A phenylalanine on one of the target's helices sits amid the binding site, with greasy side chains to one side and polar ones to the other. The target is a bacterial carboxymuconolactone decarboxylase-like domain-containing protein, and the binder is a nanobody. All structures and binding effects here are computed, not measured, and may be mistaken.

Target: MARLCAVNLQRETPMSDLPQPDASLFGDIAPKFAQLTDEVLFADLWQRPALSPRERSLVTVAALVALYRPQQLPFHLSRALDNGLRHDELAEAIAHLAFYAGWPCAASALPLLRAATASAA

Starting nanobody: EVQLVESGGGLVQAGGSLRLSCAASGSGYRFWNPRWYRQAPGKQRELVASISSSGTGKYVDSVKGRFTISRDNAENTLYLQMNSLKPEDTAVYYCWDLPGPFGGGDYWGQGTQVTVSS

Structure prediction before any mutation:
């Protein structure tokens, strides 16, 4: 899974002043999806003050654990740590979720939390 | 293919300063969750600094008050300003990013050597 986007992106736009597609959002193959992700999800919703970045990270991690989305968890665990959640708080949240969302999805999240907190990820 | 490239390392006397830079070699790259790590000889790689989504820097205790992480969104460049350097800061410094919300692996730079002589 780790090398899904290792293929070299096509250089379809020759002019250097044109915006380059953001491959991290699949902008090379799904430009509207990438635009909505960037402009609405991250530039608008994540910036709204009703929840802090810390709170938004906790909600997001909880949803990804409960819905068993391990491919998106490394990004959001890393972001949660940067937004002020500690590893022990994330471990507590995962343990809490085991009782509401099921033990296997919680257990599957723990190796990803370990990897996110390791100094050599 | 994206490669992260560090620069600005070197030999410096204790008490001196260095500024490390990290840039991507590919077009269209954006830092999402950038960090600086370091690895001293014979030691495990350790986190040095990270920057939150709101731009706040966080640091390991041994460098607080001496190091500053920052980024320039227009230049798409990550920086580590290192002041009051000590011999214990001698290490290879790596930039790192986990650059996408939708899956994929992390990216590591090749590293830049920082050597602080006493």
């Amino acid at each position: 899974m780790a090398r899904l986007c290792a293929v070299n992106l096509q250089r379809e736009t020759p002019m250097s002043d044109l915006p380059q597609p953001d491959a991290s959002l699949f902008g090379d193959i799904a430009p509207k999806f990438a635009q909505l992700t960037d402009e609405v999800l991250f530039a608008d919703l994540w910036q709204r003050p009703a929840l802090s970045p810390r709170e938004r990270s906790l909600v997001t991690v909880a949803a990804l654990v409960a819905l068993y989305r391990p491919q998106q968890l490394p990004f959001h665990l890393s972001r949660a740590l940067d937004n002020g959640l500690r590893h022990d708080e994330l471990a507590e949240a995962i343990a809490h979720l085991a009782f509401y969302a099921g033990w296997p999805c919680a257990a599957s999240a723990l190796p990803l939390l370990r990897a996110a907190t390791a100094s050599a990820a | 293919e994206v490669q992260l490239v560090e620069s600005g390392g070197g030999l410096v006397q204790a008490g001196g300063s260095l500024r490390l830079s990290c840039a991507a070699s590919g077009s269209g790259y954006r830092f999402w969750n950038p960090r600086w790590y370091r690895q001293a000889p014979g030691k495990q790689r350790e986190l040095v600094a990270s920057i939150s989504s709101s731009g706040t820097g966080k640091y390991v205790d041994s460098v607080k008050g001496r190091f500053t992480i920052s980024r320039d969104n227009a230049e798409n460049t990550l920086y580590l300003q290192m002041n009051s350097l000590k011999p214990e800061d001698t290490a290879v410094y790596y930039c790192w990013d986990l650059p996408g919300p939708f899956g994929g692996g992390d990216y590591w730079g090749q590293g830049t050597q920082v050597t602080v002589s006493s």

Numbering runs sequentially along each chain, not by an antibody scheme. Every mutation is in the binder, and each variant is compared with its parent, the best design so far.

With aspartate in place of Arg35, would the binder lose grip?

Prediction: yes, its grip loosens greatly. In CDR1, Arg35 hydrogen-bonds to the target's Ser78 and forms a salt bridge with its Asp82. The variant has no reliable pose, probably because a short acid cannot replace those bonds and repels Asp82.

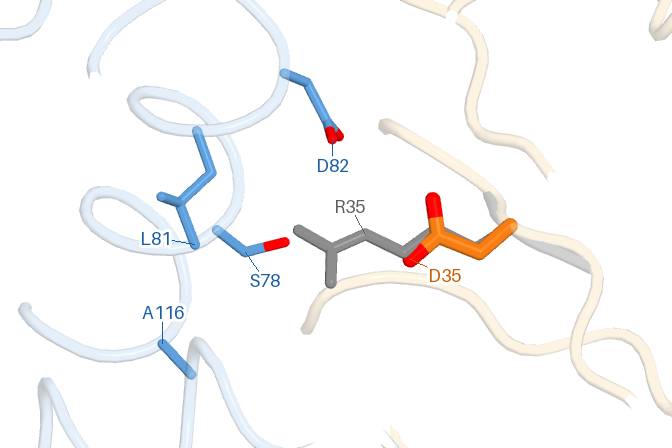
Aspartate (orange) in place of Arg35 (gray), overlaid on the parent's pose, with target Ser78 and Asp82 in blue. Here and below, any dashes link polar atoms that lie close in one sampled model; a bond that most other predictions lack is treated as absent in the text.

What happens to binding with glutamate in place of Arg30 and arginine in place of Ser50?

Prediction: binding decreases. Arg30 in CDR1 pairs with the target's Asp22 and Asp38, while Ser50 in CDR2 only grazes its Asp82. Facing two acids with a third plausibly hurts, but the pose is uncertain and either mutation could contribute.

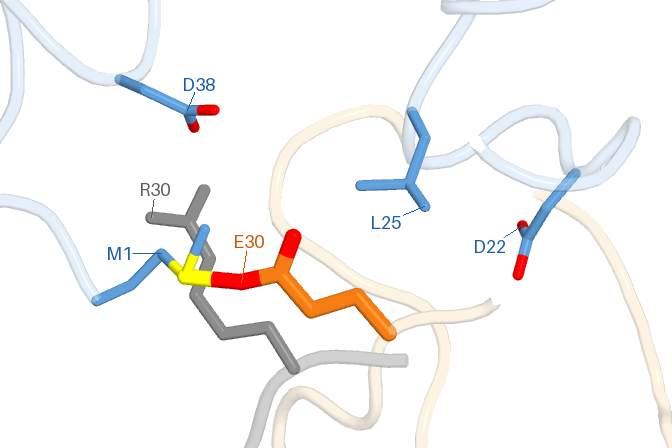
Glutamate in place of Arg30, with target Asp22 and Asp38.

Should valine in place of Asn33, together with arginine in place of Leu98, be avoided?

Prediction: no, binding rises greatly, and this becomes the parent. Valine in CDR1 keeps asparagine's packing against target Phe75 and Arg79 with a greasier surface. Arginine in CDR3 still lies against target Pro74 and Phe75 and adds a hydrogen bond to Ser78, although binder Arg35 loses one there. Neither mutation can be credited alone.

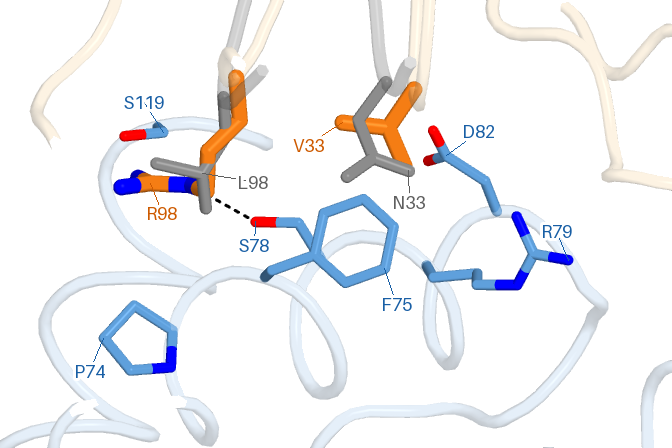
Valine in place of Asn33 and arginine in place of Leu98, with target Pro74, Phe75, Ser78 and Arg79.

Would ordering leucine in place of Ser54 with glutamine in place of Phe102 give a better binder?

Prediction: no, a far worse one, with no dependable pose. Ser54 in CDR2 merely brushes target Pro53, but Phe102 in CDR3 nestles among target Leu25, Phe26, Phe33 and Thr37. Polar glutamine likely suits that hydrophobic pocket poorly, though leucine may also cost something.

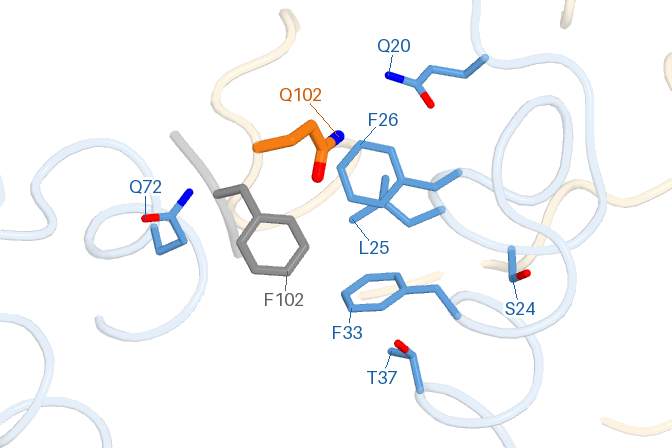
Glutamine in place of Phe102, with target Leu25, Phe26, Phe33 and Thr37.

Do lysine in place of Ser27 and histidine in place of Val33 strengthen or weaken binding?

Prediction: they weaken it. CDR1 position 27 still rests against target Gln20, and position 33 against target Phe75 and Arg79, so the contacts do not explain the drop.

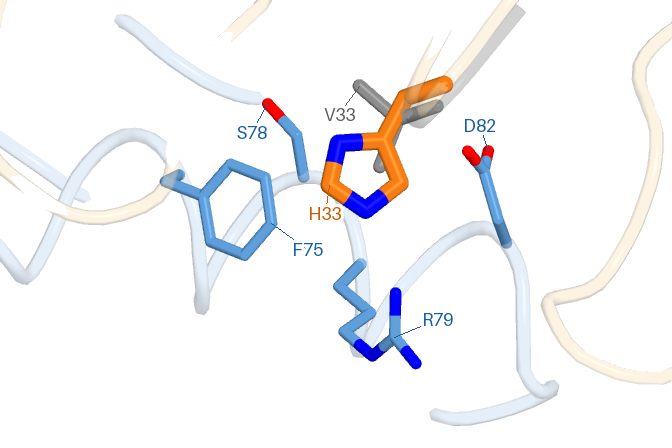
Histidine in place of Val33, with target Phe75 and Arg79.

Do methionine in place of Val33 and histidine in place of Ser50 enhance binding?

Prediction: no, they reduce it sharply. Methionine adds target Ser78 to valine's contacts, and histidine, like serine, hardly reaches target Asp82. Meanwhile binder Arg35, Ser53 and Lys58 lose backbone-involving hydrogen bonds with target Ser78, Asn83 and Leu81, respectively. The added bulk may push this edge apart.

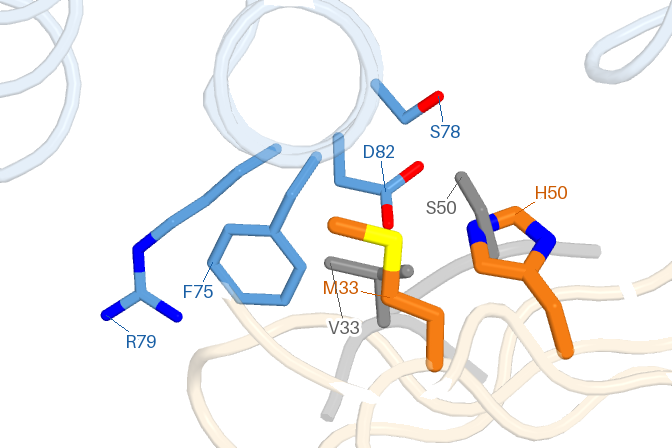
Methionine in place of Val33 and histidine in place of Ser50, with target Phe75, Ser78, Arg79 and Asp82.

With serine in place of Val33 and leucine in place of Arg98, would the grip loosen?

Prediction: yes, greatly, and no trustworthy pose emerges. Serine offers target Phe75 less hydrophobic surface than valine, and leucine cannot make arginine's hydrogen bond to target Ser78. The starting design docks with Leu98, so that reversion alone seems an incomplete explanation.

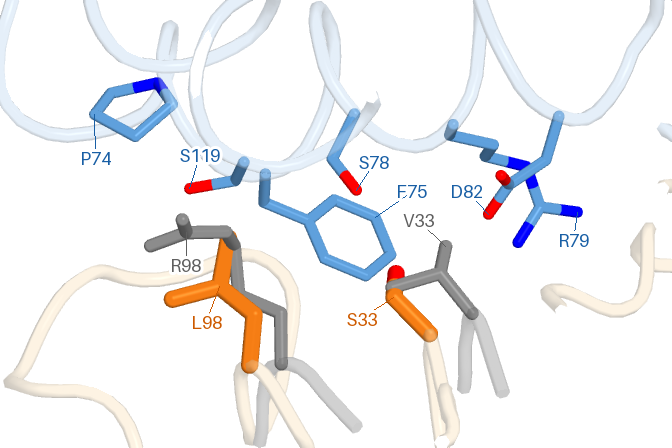
Serine in place of Val33 and leucine in place of Arg98, with target Pro74, Phe75 and Ser78.

What happens to binding with proline in place of Val33?

Prediction: binding falls steeply, leaving the pose unresolved. Proline lacks a backbone NH and restricts the chain, so it may distort the stretch of CDR1 that meets target Phe75 and Arg79.

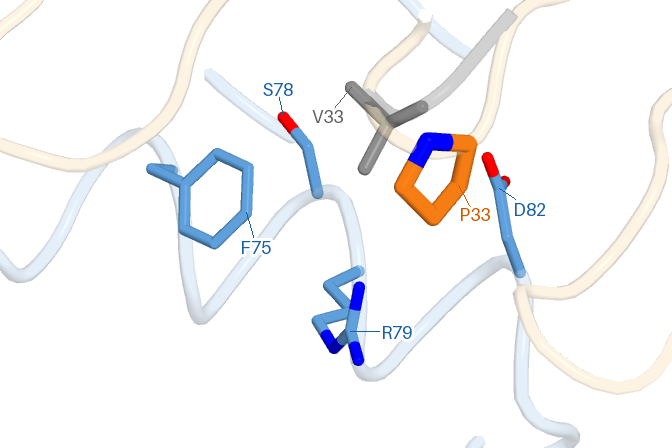
Proline in place of Val33, overlaid on the parent's pose, with target Phe75 and Arg79.

Should tyrosine in place of Ser53, together with alanine in place of Ser54, be avoided?

Prediction: yes, binding drops heavily, with no credible pose. In CDR2, Ser53 hydrogen-bonds to target Asn83 through both backbone and side chain, whereas Ser54 skims target Pro53. A large ring crowding that close polar contact is the likelier cause, though unproven.

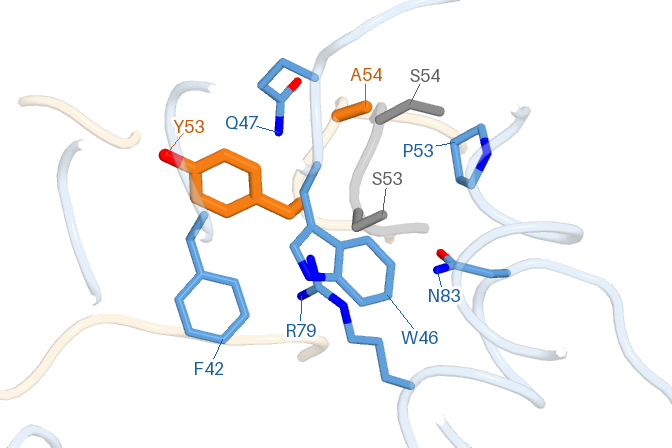
Tyrosine in place of Ser53 and alanine in place of Ser54, overlaid on the parent's pose, with target Pro53, Arg79 and Asn83.

Would ordering arginine in place of Gly100 give a better binder?

Prediction: no, a much worse one, which cannot be placed reliably. Gly100 in CDR3 only just meets target Ser24 and Phe75. A long, charged side chain may not fit there, or may reshape the loop.

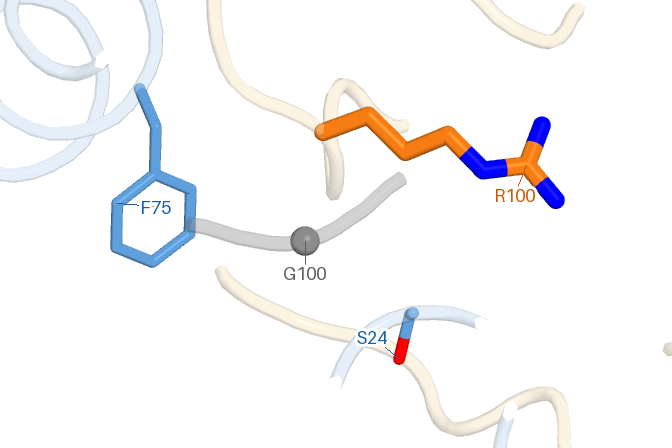
Arginine in place of Gly100, overlaid on the parent's pose, with target Ser24 and Phe75.

Do phenylalanine in place of Arg35 and leucine in place of Pro99 strengthen or weaken binding?

Prediction: they weaken it greatly, and the pose is uncertain. Phenylalanine can supply neither arginine's salt bridge to target Asp82 nor its hydrogen bond to the Ser78 backbone. Pro99 scarcely contacts target Ser24, but may help shape CDR3.

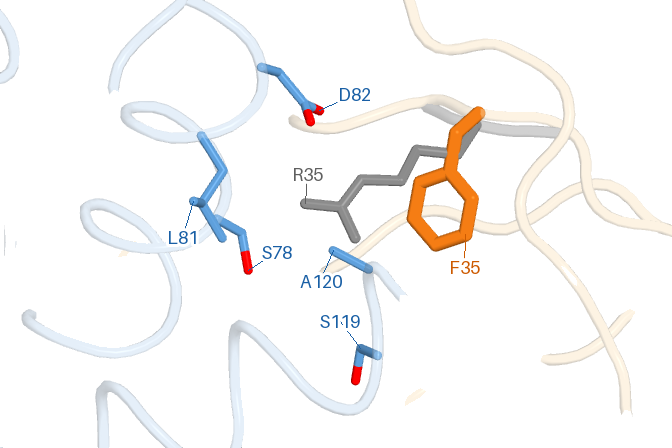
Phenylalanine in place of Arg35, overlaid on the parent's pose, with target Ser78, Asp82 and Ala120.

Do threonine in place of Ser50 and serine in place of Pro101 enhance binding?

Prediction: no, they reduce it severely, with no convincing pose. Ser50 contributes little contact, while Pro101 in CDR3 presses against target Leu25, Phe42 and Phe75. Serine would give up both hydrophobic surface and rigidity, a plausible but unisolated cause.

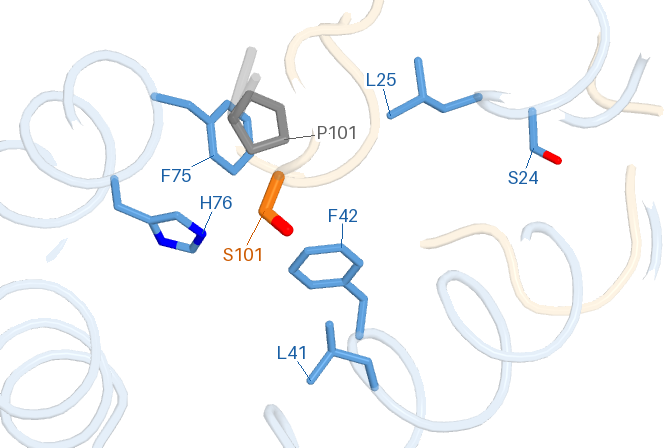
Serine in place of Pro101, with target Leu25, Phe42 and Phe75.

With phenylalanine in place of Pro99 and aspartate in place of Phe102, would the binder lose grip?

Prediction: yes, a great deal, and it finds no reliable pose. Burying an acid in the target pocket that holds binder Phe102 should be costly, while replacing Pro99 may also disturb the loop.

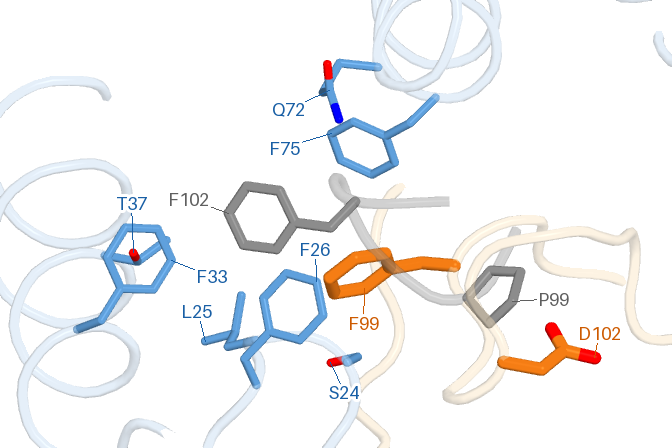
Phenylalanine in place of Pro99 and aspartate in place of Phe102, overlaid on the parent's pose, with target Ser24, Leu25, Phe26 and Phe33.

What happens to binding with glutamate in place of Asp106?

Prediction: binding increases, and this becomes the parent. Aspartate in CDR3 barely reaches target Ser119; glutamate, one carbon longer, hydrogen-bonds to it. Binder Arg98 also gains a hydrogen bond to the target's Pro74 backbone, and binder Ser53 settles against its Arg79. The extra reach appears to help.

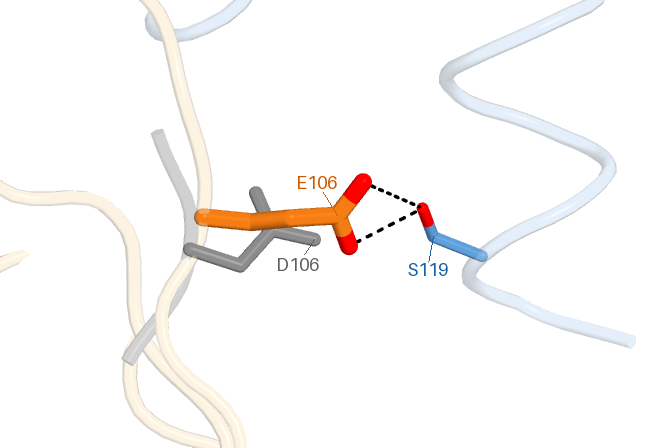
Glutamate in place of Asp106, with target Ser119.

Should histidine in place of Ser52, together with threonine in place of Gly100, be avoided?

Prediction: not necessarily; the pair is about neutral, and the parent stays. Histidine in CDR2 keeps target Asn83 and adds Pro53, while threonine packs against target Ser24 and hydrogen-bonds to its backbone. Binder Lys58 gains contact with target Asp82, but binder Ser53 leaves target Arg79. More contacts need not mean tighter predicted binding.

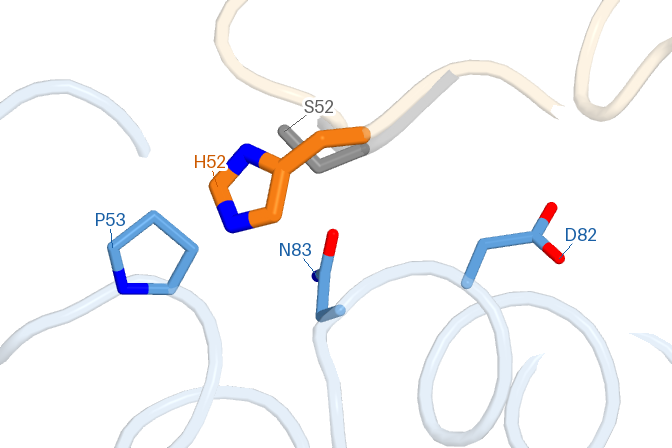
Histidine in place of Ser52, with target Pro53 and Asn83.

Would ordering tyrosine in place of Trp96 give a better binder?

Prediction: no, a roughly equivalent one, so the parent stays. Tryptophan in CDR3 leans on target Ser119, whereas tyrosine only grazes Ser78. Binder Val33 trades target Arg79 for Ser78, and binder Arg98 loses its Phe75 packing and Pro74 hydrogen bond. The contacts leave unclear why this costs so little.

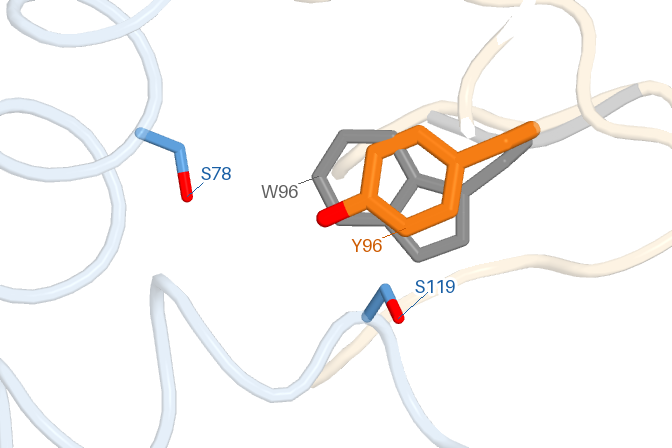
Tyrosine in place of Trp96, with target Ser78 and Ser119.

The best design carries valine in place of Asn33, arginine in place of Leu98 and glutamate in place of Asp106. It has a confidently modelled interface and is predicted to bind far better than the start.

Final nanobody: EVQLVESGGGLVQAGGSLRLSCAASGSGYRFWVPRWYRQAPGKQRELVASISSSGTGKYVDSVKGRFTISRDNAENTLYLQMNSLKPEDTAVYYCWDRPGPFGGGEYWGQGTQVTVSS

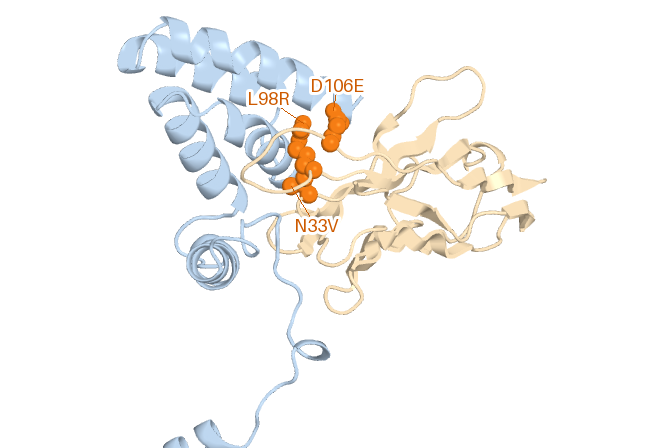
The final complex, with target pale blue, binder pale orange and mutated side chains as orange spheres.

The predictions favor hydrophobic cover around the target's Phe75 and Leu25, supplied by binder Trp32, compact Val33 and Pro101, with aromatic Phe102 in the neighboring pocket. They favor arginines at binder positions 30 and 35, facing target Asp22, Asp38 and Asp82, and at 98, where one side chain both packs and hydrogen-bonds. Small, polar Ser53 suits target Asn83, and Glu106 has the length to reach target Ser119.

The predictions disfavor an acid at binder position 35, proline at 33 and arginine at 100, although threonine at 100 is tolerated in a paired variant. Less certainly, since these mutations come in pairs, they argue against an acid at 30, polar replacements at 101 or 102, and bulky side chains at 33 or 53.